Engineer: The target is a cystatin domain-containing protein from Tetranychidae: MPMLCGGWGQTKDADDLTHRIVAQVKPELERKLNREFEQLSAVSYKSQIVNGTNYLIKAKASDDEHVHIRVHLPIRSEEASLVNHKDKVPPSDELEVF

The starting binder is a nanobody, numbered sequentially along its chain: QVQLQESGGGLVQAGGSLRLSCKASGIILSRYAVTWYRQAPGKERELVALILRAGNTYTVDSVKGRFTISRDNVQNTVYLEMNNLKPEDTAVYYCNAISMSLGENYWGQGTQVTVSS

Predicted complex (target, then binder):
């Protein structure tokens, strides 16, 4: 099945890669929010093939709060960068592109 | 033929320390992102610590301040220094090396860490 270029894929369960991405971007996210998370764990994600891959990740911060995180992973790189975020998201909210 | 060999596990009392080693052959480990994972019985594998090619390191909050990941390029080895160990740290610890540019993903066979109360 060919990968869609420029389109966002279906929501998938978190995997090893998205756990690694959240671990990498967590420090910058904490600085931008002026906040420390005791927990920030990937739950699900959407991805978009570009020159590299964009990720939109739903991460659990507590029983009452998720954070949605926009991330870019450059082509052939293991080093992710934080692009944008929404904090204080209710757990029931679905991932929507932003 | 590529091989990652973990070592340094064992039985230790709570409050104790261990240093795990992940020694590579067949690859130059500094060209990979290297992650330590652990898996306790009946639980899913979880990320513990990560070191990127550039040397940036990341740890999960449950081990922050207690575990340190590091790399020795001369020895072609990545370490996990574990201090103030707790019974909940009991698990098999796995080394994982990934290169997106080479399309490669290698796992070691794991080393058992058991922390008695």
């Amino acid at each position: 099945m060919p990968m869609l270029c420029g389109g966002w894929g279906q929501t998938k369960d978190a995997d090893d890669l998205t756990h690694r991405i959240v671990a990498q971007v967590k420090p910058e996210l904490e600085r931008k929010l002026n906040r420390e998370f005791e927990q920030l764990s990937a739950v699900s994600y959407k991805s978009q093939i570009v020159n590299g891959t964009n990720y939109l990740i739903k991460a659990k911060a507590s029983d009452d709060e998720h954070v949605h995180i926009r991330v870019h992973l450059p082509i052939r790189s293991e080093e992710a960068s934080l692009v944008n975020h929404k904090d204080k998201v209710p757990p029931s909210d679905e991932l929507e592109v932003f | 033929q590529v091989q990652l060999q973990e070592s340094g596990g064992g039985l230790v009392q709570a409050g104790g320390s261990l240093r795990l080693s992940c020694k590579a052959s067949g690859i130059i480990l500094s060209r990979y992102a290297v992650t330590w994972y652990r898996q306790a019985p009946g639980k899913e594998r979880e990320l513990v610590a990560l070191i990127l090619r550039a040397g940036n390191t990341y740890t999960v909050d449950s081990v922050k301040g207690r575990f340190t990941i590091s790399r020795d390029n001369v020895q072609n080895t990545v370490y996990l220094e574990m201090n103030n160990l707790k019974p909940e740290d009991t698990a098999v610890y796995y080394c994982n090396a990934i290169s997106m540019s080479l399309g490669e993903n290698y796992w070691g066979q794991g080393t058992q860490v058991t922390v008695s109360s």

Analyst: All structures and binding effects here are computed rather than measured.

Engineer: Does M100V give the target a stronger partner than the starting design?

Analyst: No, a far weaker one is predicted. The binder's M100, in CDR3, lies against the target's R76, S77 and E78 loop and makes a backbone hydrogen bond to E78. With valine, no reliable pose emerges, so perhaps this arrangement needs methionine's reach.

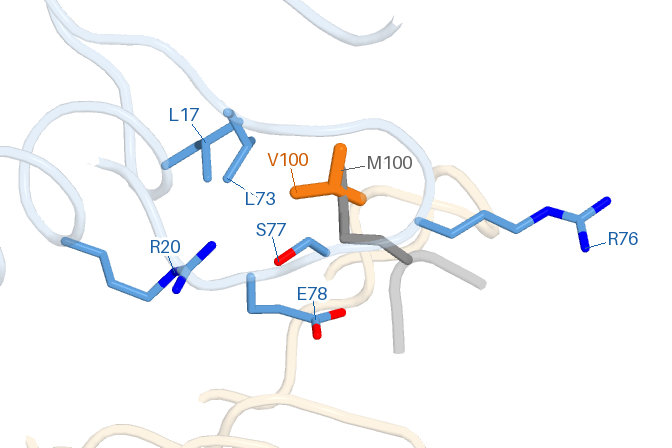
M100V near target L17, R20 and R76 to E78, with the old side chain gray, the new one orange and target residues blue. Here and below, any dashes link polar atoms that lie close in one sampled model; the text counts only contacts that most of the models share.

Engineer: I'm thinking about L50N. Worth it?

Analyst: Probably not; binding is predicted to fall sharply. L50 in CDR2 rests against Q24 on the target's helix. Asparagine leaves the binder's placement uncertain, possibly because a polar amide replaces a nonpolar packing surface.

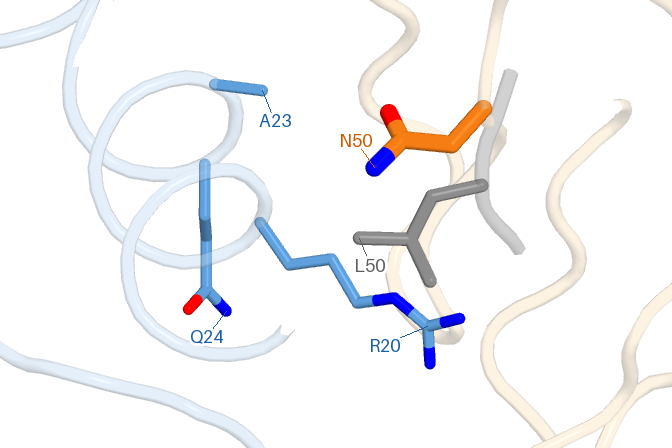
L50N with target R20, A23 and Q24.

Engineer: Would L50Y/L52I leave the binder binding any differently?

Analyst: Yes, much more weakly, by prediction. Both CDR2 leucines touch target Q24, and L52 also reaches E78 and E79. The variant has no dependable pose. A bulky ring or altered branching could spoil the fit, but I can't separate them.

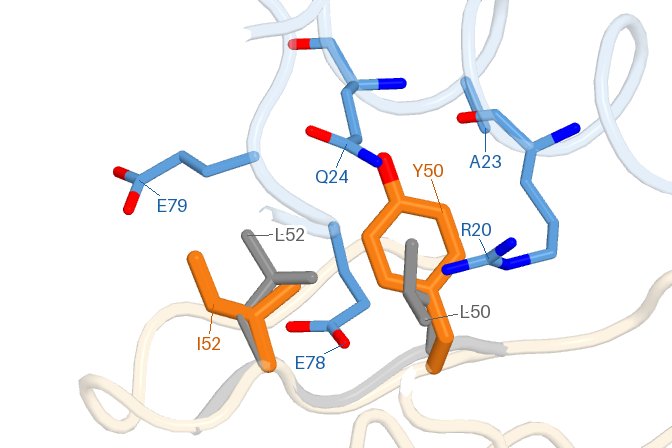
L50Y/L52I overlaid on the earlier pose, with target R20, A23, Q24, E78 and E79.

Engineer: Does Y58A/S101Q push affinity up or down?

Analyst: Down, in the prediction. Y58 in CDR2 covers the target's A23, Q24 and P27, while alanine keeps only A23. In CDR3, S101 sits against target R76, which glutamine only grazes. The binder's D61 gains contacts with target Q39 and L40, but both CDR2 leucines lose some packing. Reduced packing may explain the drop, though neither replacement is isolated.

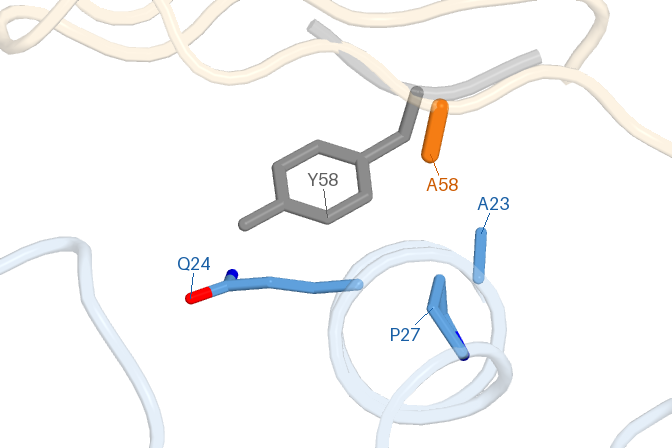
Y58A with target A23, Q24 and P27.

Engineer: Could you check whether N56V makes a stronger partner?

Analyst: It makes a weaker one, as modelled. N56 in CDR2 just brushes target E79, and valine holds no lasting contact. A polar group may suit that acidic neighbor better, but such a faint contact explains little.

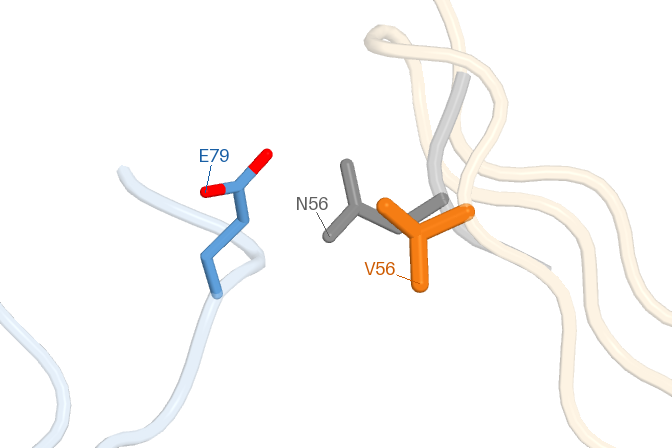
N56V with target E79.

Engineer: Is L50E/M100K worth trying?

Analyst: Probably not; a large fall in binding is predicted. Charges replace the nonpolar side chains that meet target Q24 and the R76 to E78 loop, and no convincing pose remains. Burying charge can be costly, although uncharged replacements at each position also upset this pose.

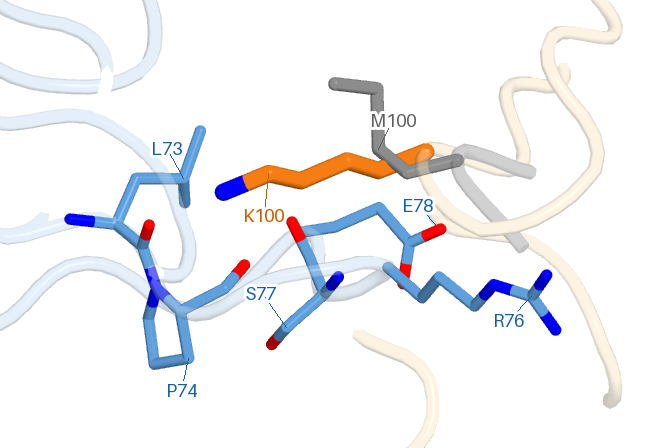
M100K from L50E/M100K, overlaid on the earlier pose, with target L73, P74 and R76 to E78.

Engineer: Would A33D/Y58F change how the binder binds?

Analyst: Yes, it is predicted to bind more strongly, and this design becomes the current lead. The pose shifts. F58 lies on the target's H19 and strand residue S41, where tyrosine covered A23, Q24 and P27. The binder's L50 moves from Q24 to H19, framework residues Y37 and L47 gain a hydrogen bond and packing with D16, respectively, and R45 loses its salt bridge to D16.

In CDR1, A33 touched target E78, and D33 now puts a like charge near it, which should be unfavorable. The new seating on the helix may outweigh that, but neither replacement can take the credit alone.

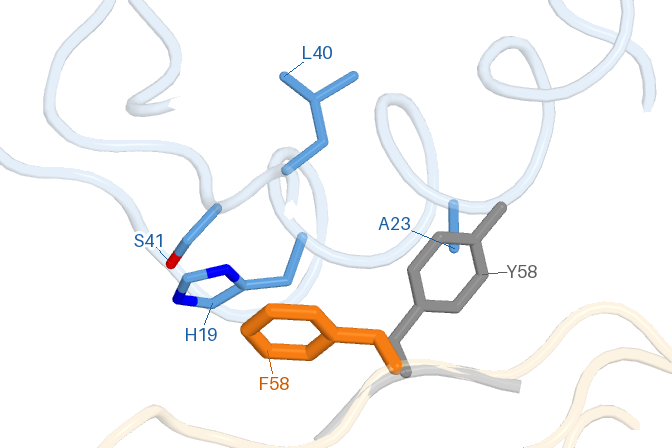
Y58F from A33D/Y58F, with the old binder overlaid on the new pose, beside target H19, A23, L40 and S41.

Engineer: I'd welcome your opinion on L50F/N56R. Up or down?

Analyst: Far down from the current lead, the prediction says. L50 now nestles against target H19 and R20, while N56 touches A23 and hydrogen bonds to the backbone of A23 and Q24. The variant cannot be placed reliably. Both new side chains are larger, so crowding at the helix is plausible.

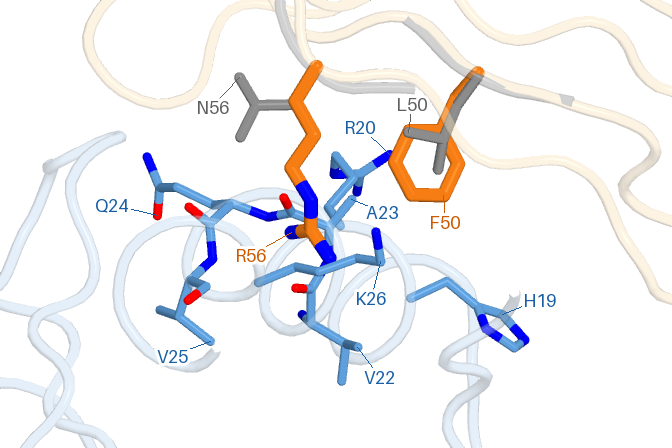
L50F/N56R overlaid on the earlier pose, with target H19, R20 and V22 to K26.

Engineer: Does R53N/S101G give the target a stronger partner?

Analyst: No, a weaker one is expected. R53 in CDR2 packs against target E78 and forms a salt bridge with it, whereas asparagine offers only a hydrogen bond. S101 hydrogen bonds to E78 through backbone and side chain, while glycine hardly reaches the loop. Both replacements loosen the hold on one glutamate, which probably accounts for the loss.

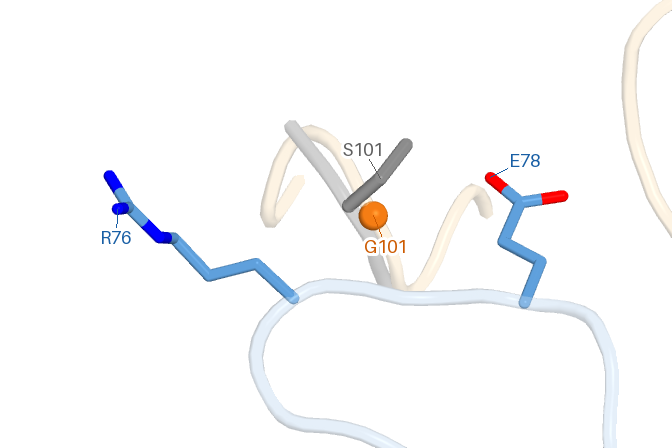
S101G from R53N/S101G, with target R76 and E78.

Engineer: What about T57I/M100V? Worth it?

Analyst: Probably, yes. A gain in binding is predicted, making this the current lead. Position 57 in CDR2 only skims target A23 with either side chain. M100 was touching target L17 and E78; V100 fits against R76, S77 and E78 and keeps the backbone hydrogen bond. The binder's D33 also loses its close approach to E78.

Engineer: Yet M100V alone was predicted to hurt the starting design badly.

Analyst: That was in a different pose. Compact valine may suit the loop after the shift, though T57I could also contribute. A replacement's effect can depend on the rest of the binder.

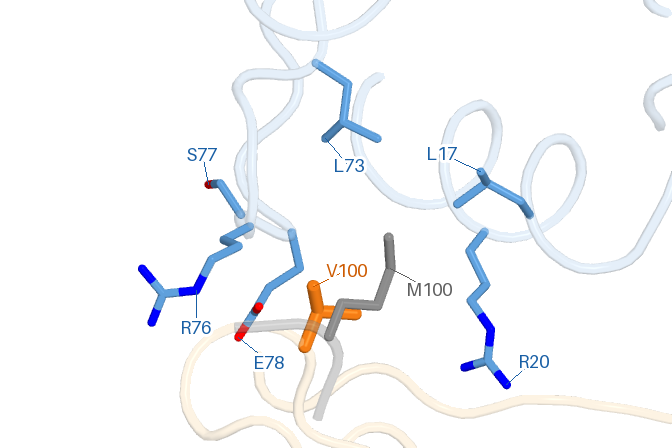
M100V from T57I/M100V, with target L17, R20 and R76 to E78.

Engineer: Would V100W/S101A bind any differently from the current lead?

Analyst: Yes, more weakly, as computed. Tryptophan touches target R20 and E78 but gives up valine's contacts with R76 and S77, along with the backbone hydrogen bond. Alanine loses serine's hydrogen bonds to E78 and makes no stable contact. Excess bulk, the missing hydroxyl or both may unseat CDR3.

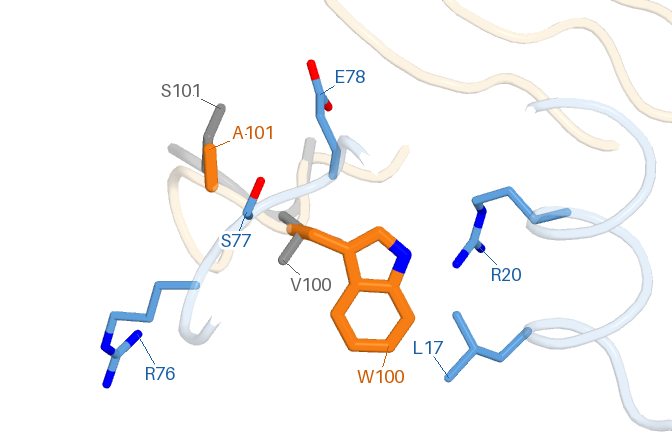
V100W/S101A with target L17, R20 and R76 to E78.

Engineer: Which way does V100L/S101R push affinity?

Analyst: Down, according to the prediction. Both positions keep their backbone hydrogen bonds to target E78, but leucine misses R76 and S77, and arginine lacks serine's side-chain bond. The binder's R53 gains a salt bridge to E79, yet D33 nears E78 again and L50 leaves R20. Close fit seems to matter more here than added positive charge.

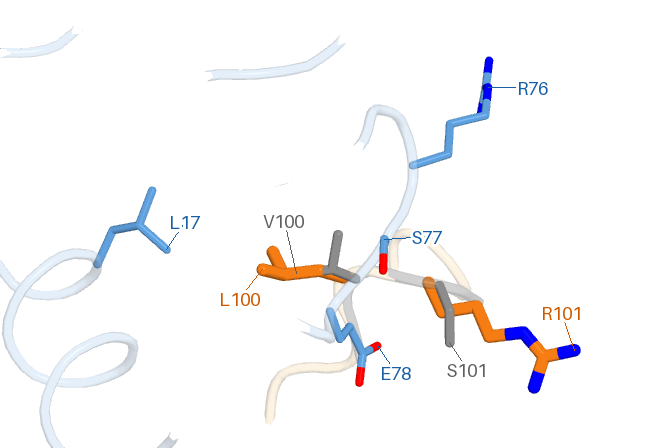
V100L/S101R with target L17 and R76 to E78.

Engineer: Can you check whether R53G makes a stronger partner?

Analyst: It makes a weaker one, by prediction. Glycine removes the packing and salt bridge with target E78. The binder's L50, F58 and V100 lose contact with R20, Q39 and R76, respectively, and D33 comes close to E78. This single replacement suggests that arginine helps steady the wider interface.

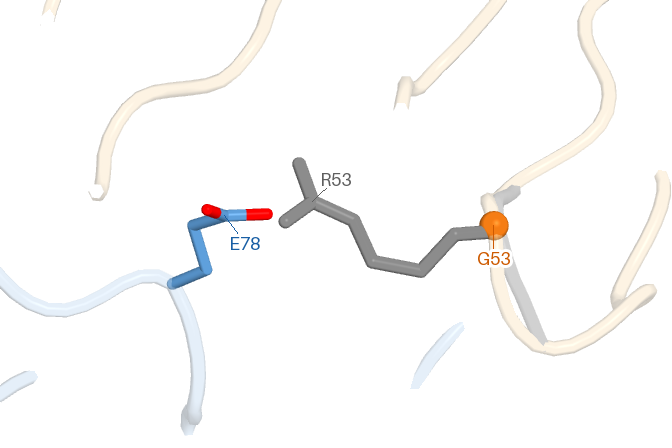
R53G with target E78.

Engineer: I'm considering T35Y. Worth it?

Analyst: Probably, yes. Stronger binding is predicted, and it becomes the current lead. Both threonine and tyrosine at this CDR1 position only graze target R20. Meanwhile, the binder's L52 loses contact with A23, and F58 with Q39. The contacts don't explain the gain.

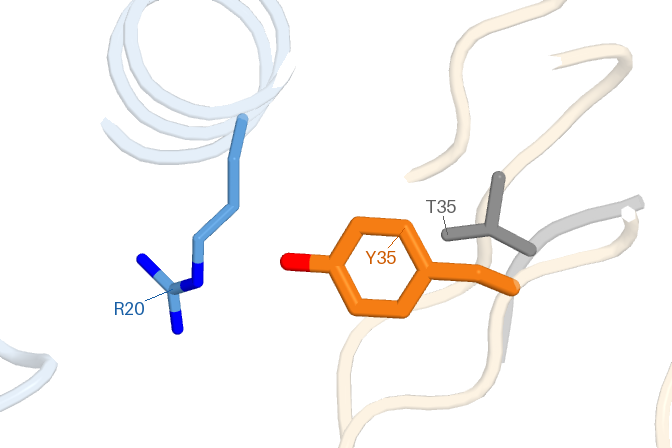
T35Y with target R20.

Engineer: Would L52K/F58Q make any difference?

Analyst: Yes, predicted binding is far weaker. L52 lies against target R20 and Q24, and F58 against H19 and S41. With both replaced, there is no trustworthy pose. Lysine could repel R20, and glutamine removes an aromatic face from H19; either might be responsible.

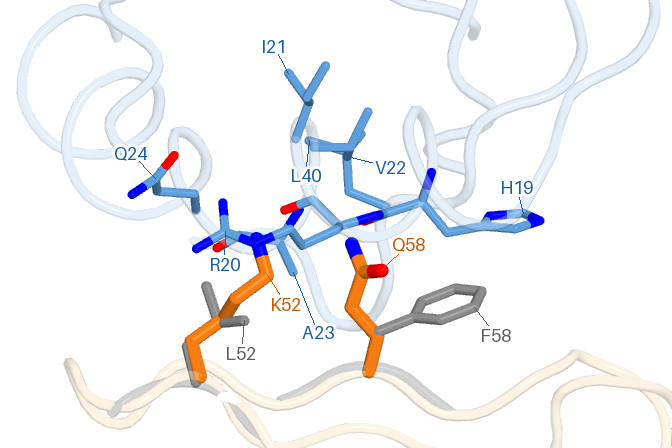
L52K/F58Q overlaid on the earlier pose, with target H19 to Q24 and L40.

Engineer: Does R31L move affinity up or down?

Analyst: Neither direction, the prediction suggests. Neither arginine nor leucine at this CDR1 position keeps in contact with the target, which fits the lack of effect. R31 stays.

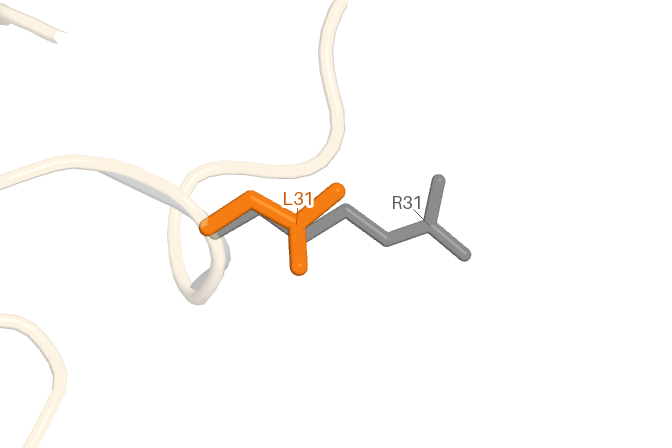
R31L, with no target residue close enough to draw.

Engineer: Does F58Y give the target a stronger partner than the current lead?

Analyst: No, an equivalent one is predicted, so F58 stays. Tyrosine keeps the packing on target H19 and S41 and adds hydrogen bonds to both. Those bonds may only repay the cost of taking the hydroxyl out of water, leaving the ring as the useful part.

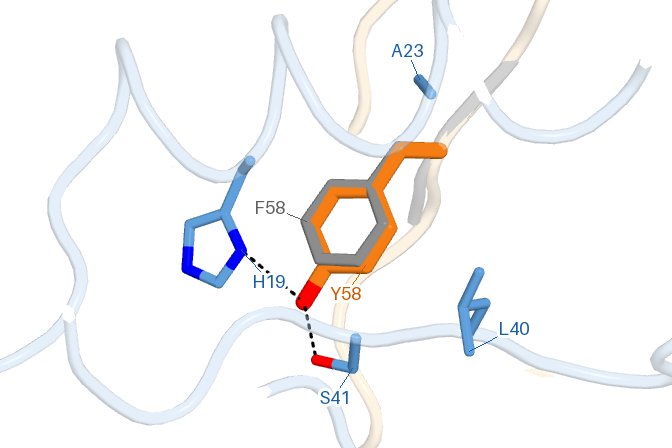
F58Y with target H19, A23, L40 and S41.

Engineer: Which design is best overall?

Analyst: The one carrying A33D/T35Y/T57I/Y58F/M100V. It is predicted to bind far better than the start, with a confidently modelled interface: QVQLQESGGGLVQAGGSLRLSCKASGIILSRYDVYWYRQAPGKERELVALILRAGNIFTVDSVKGRFTISRDNVQNTVYLEMNNLKPEDTAVYYCNAISVSLGENYWGQGTQVTVSS

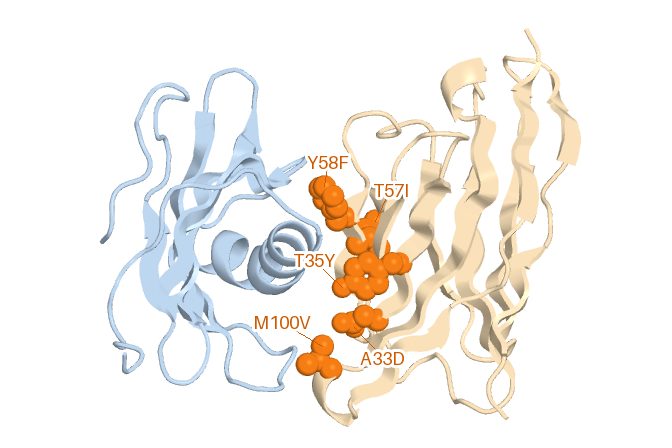
The whole final complex, with the target pale blue, the binder pale orange and side chains that differ from the start as orange spheres.

Engineer: What does this target want from a binder?

Analyst: The predictions favor gripping both its helix, from D16 to Q24, and its R76 to E78 loop. On the helix, they favor leucines at binder positions 50 and 52 across H19, R20 and Q24, an asparagine at 56 bonding to the backbone, and an aromatic ring at 58 against H19 and S41. The binder's D33 forms a salt bridge with R20 in the final design, while framework residues Y37 and L47 meet D16, and K64 meets Q39. Tyrosine at 35 is favored for reasons that remain unclear.

At the loop, they favor surrounding target E78 with arginine at 53 for a salt bridge, serine at 101 for hydrogen bonds and, in the final pose, compact valine at 100.

They disfavor removing R53 and putting polar or bulky side chains at 50. Enlarging 100 and 101 or putting polar side chains at 52 and 58 also looks unfavorable, though that evidence comes from paired replacements.